The target was a HEAT repeat-containing protein from Actinomycetes.

Target sequence: MTAAKRFERAMRLMRRHDPQSQEDGFRLLLPHAADHVGELLQAFADEHDHGLRCWLLELIGAARSPAALPLLVEQLHGDDTSLREWAARGLRLLDTKPAREHLWRARADGLIG

Starting minibinder sequence: SDRGESRAYADGRMVMVILTLSEYAEEARERGATTKEEVLEVMREASAEIKREILADPSLSERQKRLHLELLGLAAENAADEVLREIRQ

Predicted structure:
Amino acid sequence: MTAAKRFERAMRLMRRHDPQSQEDGFRLLLPHAADHVGELLQAFADEHDHGLRCWLLELIGAARSPAALPLLVEQLHGDDTSLREWAARGLRLLDTKPAREHLWRARADGLIG
Amino acid sequence: SDRGESRAYADGRMVMVILTLSEYAEEARERGATTKEEVLEVMREASAEIKREILADPSLSERQKRLHLELLGLAAENAADEVLREIRQ
Repeated sequence: MTAAKRFERAMRLMRRHDPQSQEDGFRLLLPHAADHVGELLQAFADEHDHGLRCWLLELIGAARSPAALPLLVEQLHGDDTSLREWAARGLRLLDTKPAREHLWRARADGLIG
Repeated sequence: SDRGESRAYADGRMVMVILTLSEYAEEARERGATTKEEVLEVMREASAEIKREILADPSLSERQKRLHLELLGLAAENAADEVLREIRQ
């Protein structure tokens, strides 16, 4: 299966309304998240369903891509507690100097534990 | 802002910044840029416009504006580093 076909299939599954299909799509992408960073970013920006946004942000964090750092920090400072928690996890996984600095500042500001 | 307005636009600014700057960095590479300075120069006008939009946004506090300007800089540098990495392969 090509990378483009993998992403398309995973998104179709995650956009279904049944939890099993959503989990199947997530599991299909998770080991390959680093191959799909741009596509994951675009999908996150386009998505309005809270649960799917959380799945997508978890995948973005799993990619461990420096390109996602500005999005992860943006979500760390957002109003949504769940997205904040996923953003913090993604920054911990990324573990670059800027990621550690932003986590430290967010803790100092009381945004995370 | 309007009661019916979606918060998604505020939540997604950095994705649009990342993708826009990646497009300009790729354009610089296609034009033959080989240094970080050359790639950043191609992005200069786009970055300046994004900065003006951030500074003009009344929904952002002064702290949020400073954060977004910092993230704009990181996005530009990441985009330039990525295309230069591709050239060096």

All structures and outcomes here were computed from predictions of the binding interface, and none was measured.

Trial 1 made the swaps V15T and E70R in the starting binder. V15 had rested against target L41, A45 and L71, while E70 had a hydrogen bond to target H102 and a salt bridge to R105. Computed binding went down sharply. The variant could not be placed reliably, perhaps because it put a hydroxyl on a hydrophobic patch and a positive charge beside target R105.

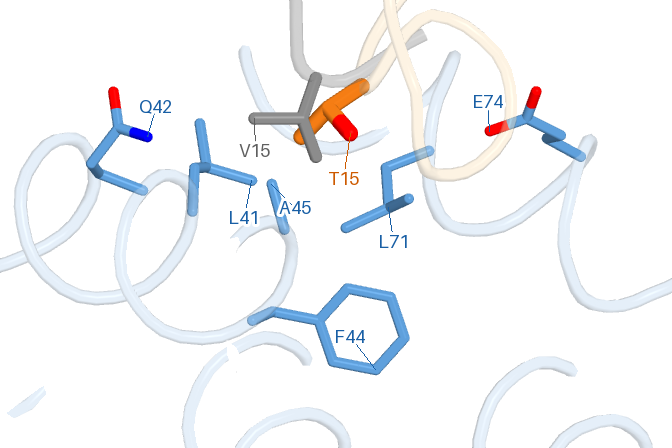
V15T overlaid on the earlier pose near target L41, A45 and L71, with the old side chain gray, the new one orange and target residues blue. Each close-up shows one of several predicted models, with close polar atoms joined by dashes; some don't hold up in repeat predictions, and the text doesn't count them.

Trial 2 combined R7Y, D11Y, L19F and L71T. The binder's loop residues R7 and D11 had formed salt bridges with target D79 and R53, respectively. Its L19 had touched target Q42, and its L71 had covered target P70, V73 and E74. Predicted affinity decreased greatly, and no dependable complex emerged. Removing two charge pairs while reshaping the hydrophobic surface was probably too disruptive.

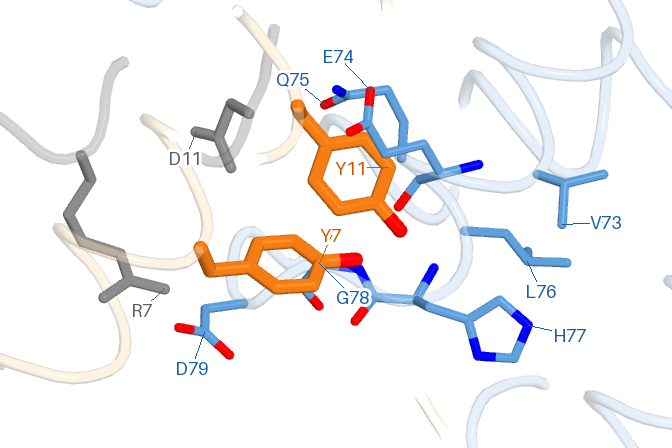
D11Y and R7Y, laid onto the earlier pose, with target Q75, H77 and D79.

Trial 3 tried D11E and I18L. Besides pairing with target R53, D11 had made a backbone hydrogen bond to Q75, while I18 had leaned on target P70. The pair was expected to hurt badly. E11 kept the hydrogen bond but lost the salt bridge, and L18 touched target L41 as well as P70. Even swaps that preserve charge or size alter geometry, which may have mattered at either position.

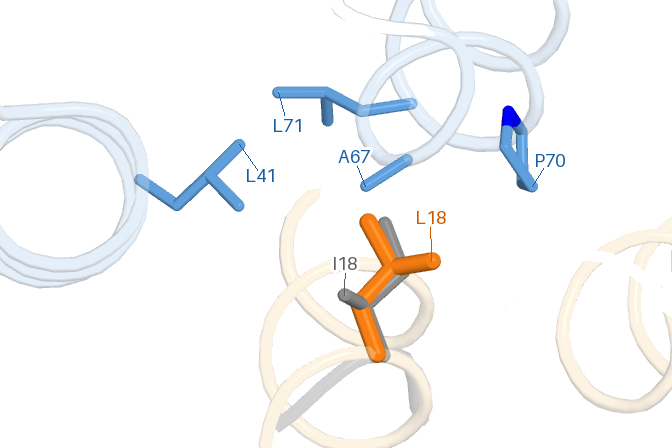
I18L among target L41, A67, P70 and L71.

Trial 4 paired E37A with H68K. E37, in the binder's second helix, had no lasting target contact, and H68, in the third, had grazed target E74. Computed binding went down steeply. K68 nevertheless formed a salt bridge with that glutamate, so the contacts did not explain the result.

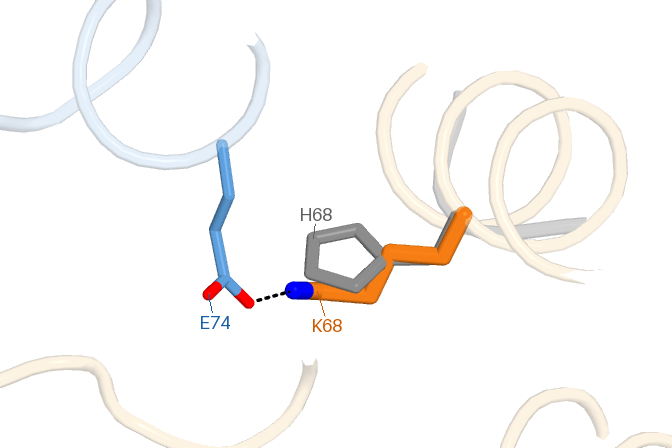
H68K beside target E74.

Trial 5 introduced R7V, G12K, L19I and L71A. R7 had paired with target D79, G12 had brushed target E74, L19 had met target Q42, and binder L71 had lain across target P70, V73 and E74. A large decrease in predicted affinity followed, with no trustworthy binding arrangement. Alanine may have left a hollow in the interface, though the other swaps could also have contributed.

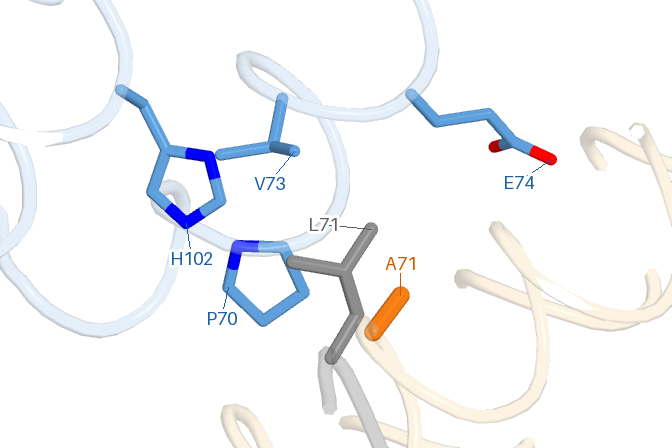
L71A with target P70, V73, E74 and H102.

Trial 6 joined A10V to V15T. A10 had only skimmed target E74, whereas V15 had occupied the patch of target L41, A45 and L71. Computed binding went down. V10 and T15 kept those contacts, and binder M14 gained one with target L71. Threonine resembles valine in shape, but the cost of burying its hydroxyl was a plausible reason for the decline.

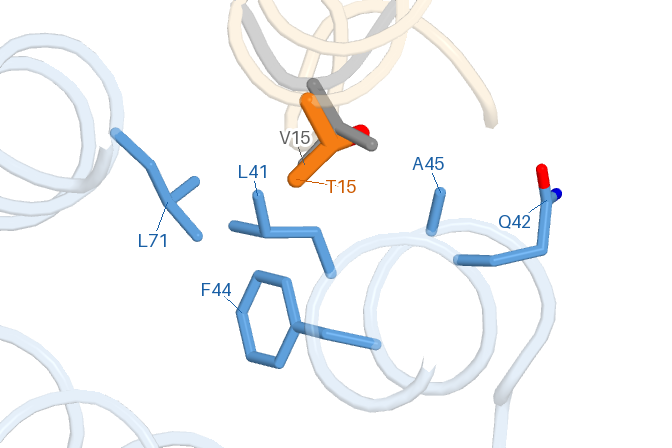
V15T facing target L41, A45 and L71.

Trial 7 made L19I, at the contact with target Q42, and E70R, at the link to target H102 and R105. These swaps were expected to hurt severely, and the binder's placement became uncertain. Arginine would replace attraction to target R105 with repulsion, a likely cause, although it was not tested alone.

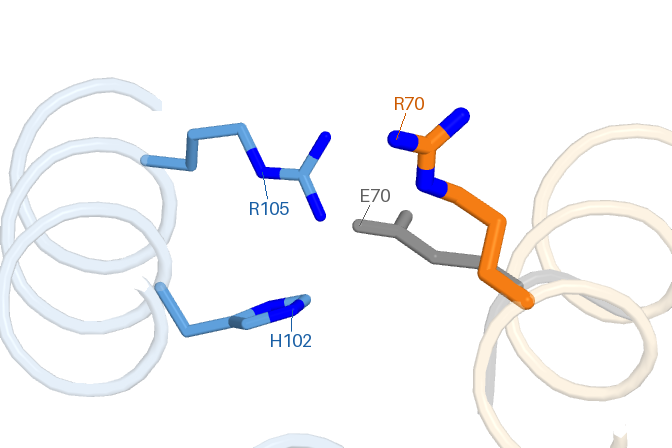
E70R superimposed on the earlier pose beside target H102 and R105.

Trial 8 tested Y9F in the binder's loop and S47I in its second helix. Neither old residue had touched the target consistently. Predicted affinity increased, and this variant replaced the starting design as the incumbent. Neither new residue made a stable target contact either, so any explanation, such as better packing within the binder, remained a guess.

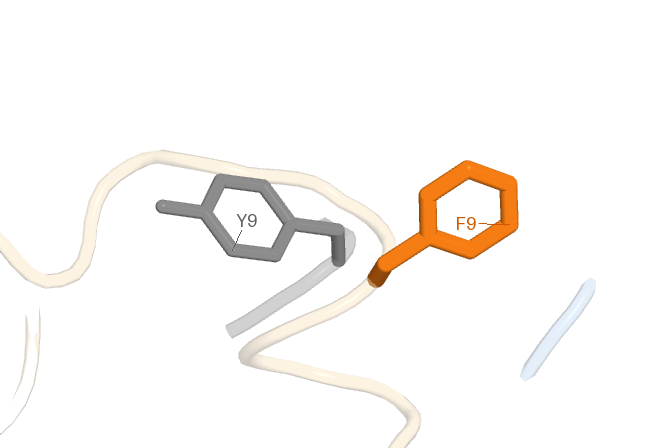
Y9F, with no target residue near enough to draw.

Trial 9 applied R13P and L74Y. In the incumbent, R13 had only grazed target E74, and L74 had lightly touched target L69, P70 and H102. Computed binding went up, and both swaps were carried forward. Y74 packed against target L69, P98 and H102 and hydrogen-bonded to that histidine, while P13 still just brushed target E74. Binder N78 gained contact with target A67, and binder A75 lost contact with target P70. The larger ring and its hydroxyl probably suited this site, though proline might also have steadied the start of the first helix.

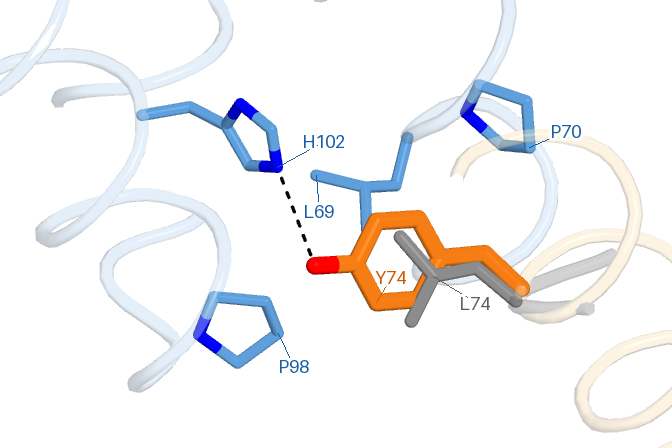
L74Y among target L69, P70, P98 and H102.

Trial 10 combined the reversals P13R and Y74L with I18V and L19Q. P13 and Y74 had the contacts just described, I18 lay against target P70 and L71, and L19 against target L41 and Q42. Predicted affinity decreased sharply. R13 made a backbone hydrogen bond to target E74, but V18 retained only target P70, Q19 scarcely reached Q42, and L74 kept only P98. Binder N78 also lost target A67. Thinner packing on both helices likely outweighed the added bond.

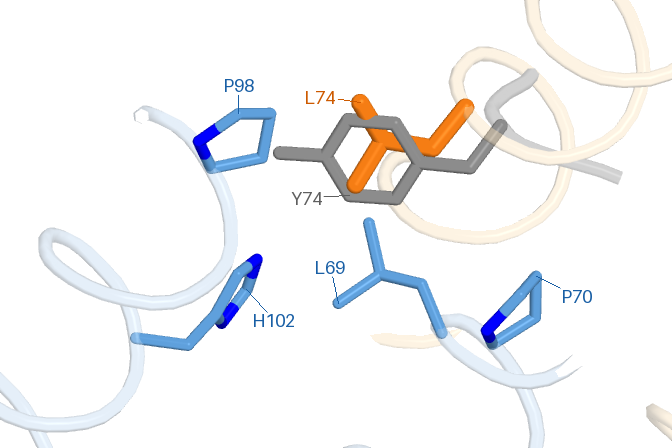
Y74L with target L69, P70, P98 and H102.

Trial 11 brought in R7K, G12E, I18N and L67A. R7 by then had no persistent partner, G12 skimmed target E74, I18 covered target P70 and L71, and L67 rested on target H77. The set was expected to hurt greatly, and no reliable complex was found. A polar residue at binder position 18 and a shortened one at 67 may have undermined hydrophobic packing.

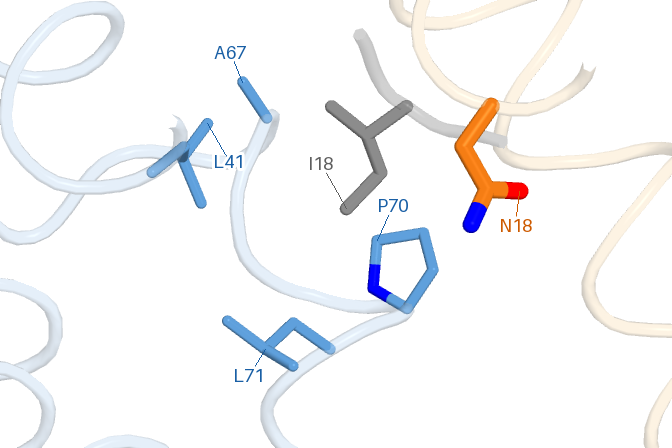
I18N placed on the earlier pose near target L41, P70 and L71.

Trial 12 used R7Q, D11N, L19Q and Y74V. In the incumbent, R7 lacked a stable contact, D11 just reached target R53, L19 met target L41 and Q42, and Y74 engaged target L69, P98 and H102. Computed binding went down a long way. Q7 stayed unengaged, N11 packed against target R53 with a backbone hydrogen bond, and Q19 hydrogen-bonded to target Q42 and the G38 backbone. V74 touched only target P70, and binder I18 traded target L71 for L41. The new polar contacts perhaps could not repay the loss of the tyrosine and leucine packing.

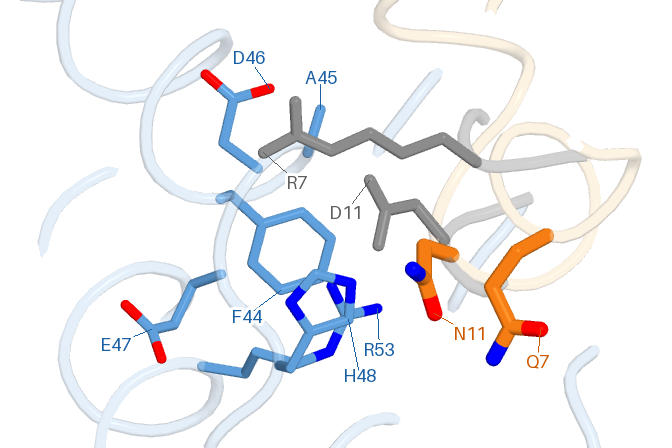
D11N and R7Q with target F44, A45, D46 and R53.

Trial 13 made F9Y, G12A, V39I and H68Y. F9 and V39 had no regular target partners, G12 had brushed target E74, and H68 by then hydrogen-bonded to it. The combination was expected to help, and it became the incumbent. A12 packed against target F44, and Y68 both hydrogen-bonded to and lay against target E74. Y9 and I39 made no lasting contact, while binder I18 and L19 lost target L71 and L41, respectively. The added methyl group and larger ring plausibly improved the fit, but no swap could be credited alone.

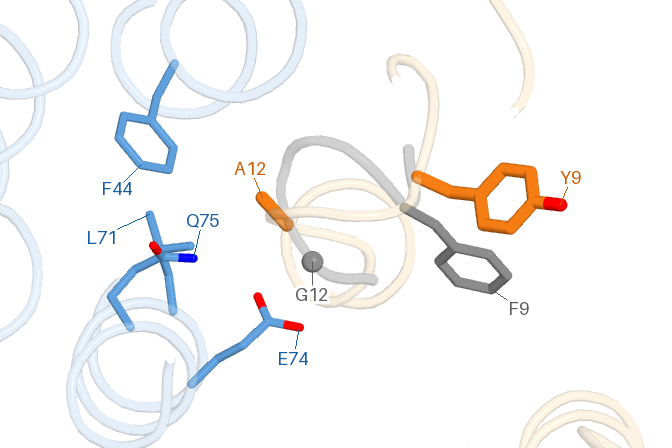
G12A and F9Y with target F44, L71, E74 and Q75.

Trial 14 tried M16I, I18E, L67Q and E70H. M16 had no consistent contact, but I18 had touched target P70, L67 had met target H77, and E70 had linked target H102 and R105. Predicted affinity decreased steeply, leaving the binder without a clear placement. Making two hydrophobic contacts polar while removing a salt bridge was the likely cause.

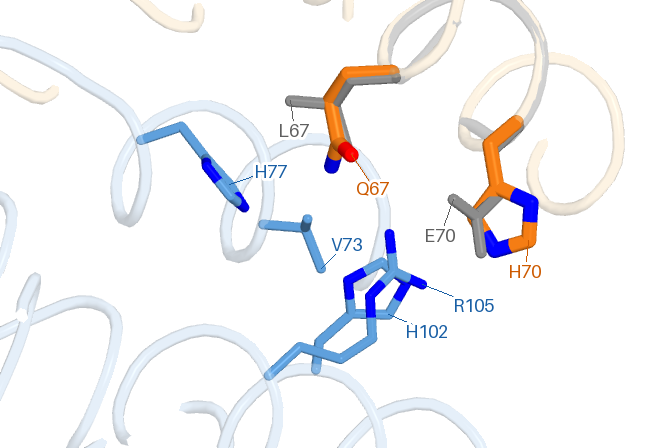
E70H and L67Q overlaid on the earlier pose with target V73, H77, H102 and R105.

Trial 15 combined I18V, L19R, R63K and L71F. I18 and L19 had rested on target P70 and Q42, R63 had formed a salt bridge with target D109, and binder L71 had spanned target P70, V73 and E74. Computed binding went down heavily, and the model settled on no convincing complex. Lysine preserved the charge, so the altered packing residues seemed the likelier culprits.

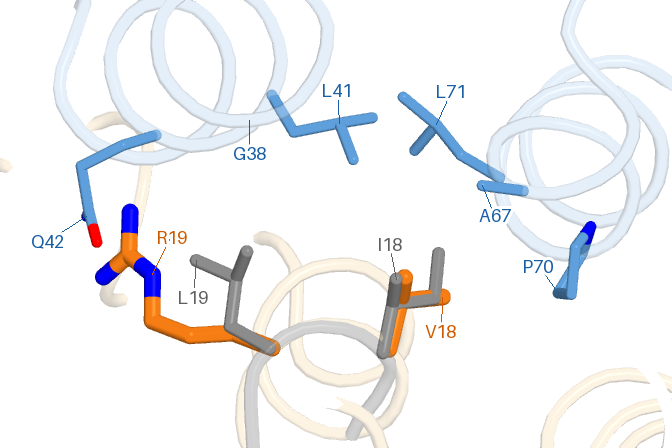
L19R and I18V, laid onto the earlier pose, near target L41, Q42 and P70.

Trial 16 paired I18L with L67A, changing the residues that had touched target P70 and H77. Together they were expected to hurt badly. No dependable placement emerged, possibly because alanine could not reach target H77 and leucine branched differently from the isoleucine it replaced.

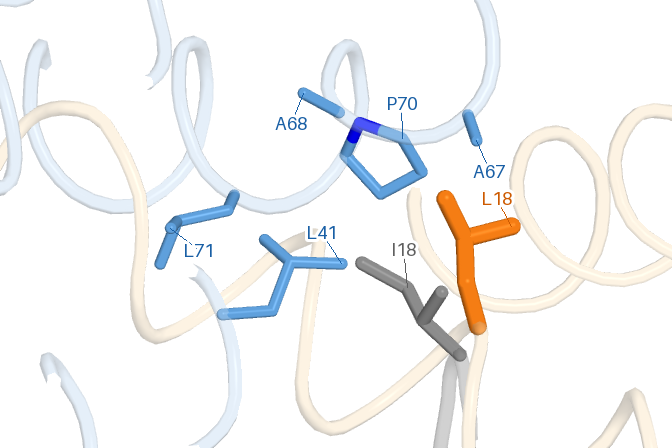
I18L superimposed on the earlier pose beside target L41, P70 and L71.

Trial 17 made E70R and L71A. These binder neighbors had engaged target H102 and R105, and target P70, V73 and E74, respectively. Predicted affinity decreased greatly, and the bound arrangement was uncertain. Charge repulsion next to a gap in the packing offered a reasonable explanation.

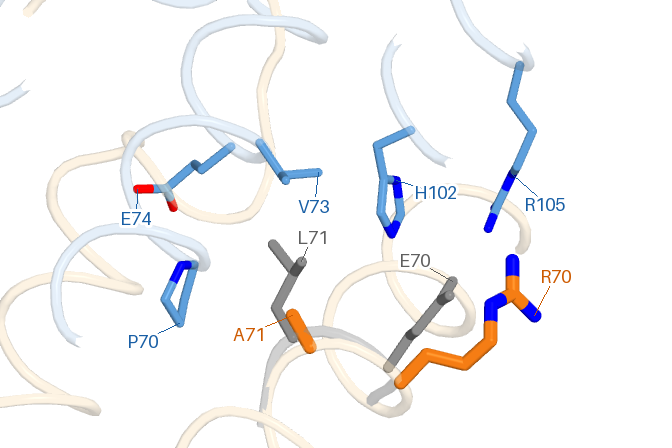
E70R and L71A on the earlier pose with target P70, V73, E74, H102 and R105.

The best design overall came from trial 13, with computed binding far above that of the start. It carried G12A, R13P, V39I, S47I, H68Y and L74Y, while position 9 had returned to tyrosine.

Final sequence: SDRGESRAYADAPMVMVILTLSEYAEEARERGATTKEEILEVMREAIAEIKREILADPSLSERQKRLYLELLGYAAENAADEVLREIRQ

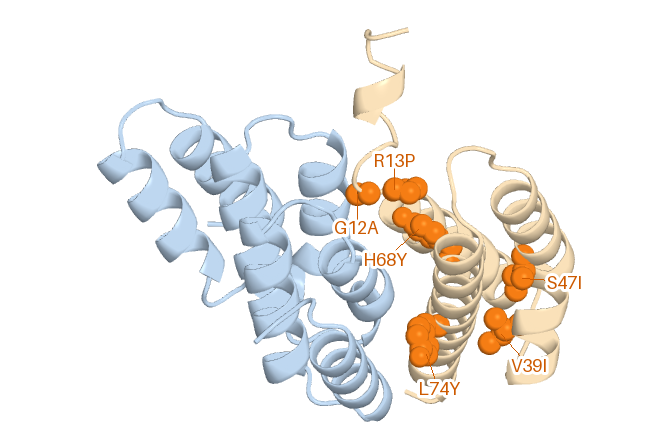
The whole final complex, with the target pale blue, the binder pale orange and side chains that differ from the start as orange spheres.

The predictions favored a hydrophobic center built from the binder's first and third helices. On the first, M14 and I18 covered target P70, V15 fitted target L41, A45 and L71, and L19 met target Q42. On the third, leucines at 67 and 71 covered target H77, P70, V73 and E74. The favored combinations added tyrosines that both packed and hydrogen-bonded, Y68 at target E74 and Y74 at target H102, along with a small A12 against target F44 and P13 against target E74.

Around that center, the predictions favored complementary charges: binder D11 with target R53, binder R63 with target D109, and binder E70 with target R105. Binder N78 supplied a hydrogen bond to the backbone of target P66. The changes to avoid in the binder appeared to be polar residues at 15, 18 or 19, even conservative replacements of I18, smaller side chains at 67, 71 or 74, and loss of the negative charge at 70. Because every trial changed several residues, these preferences were inferred from combinations.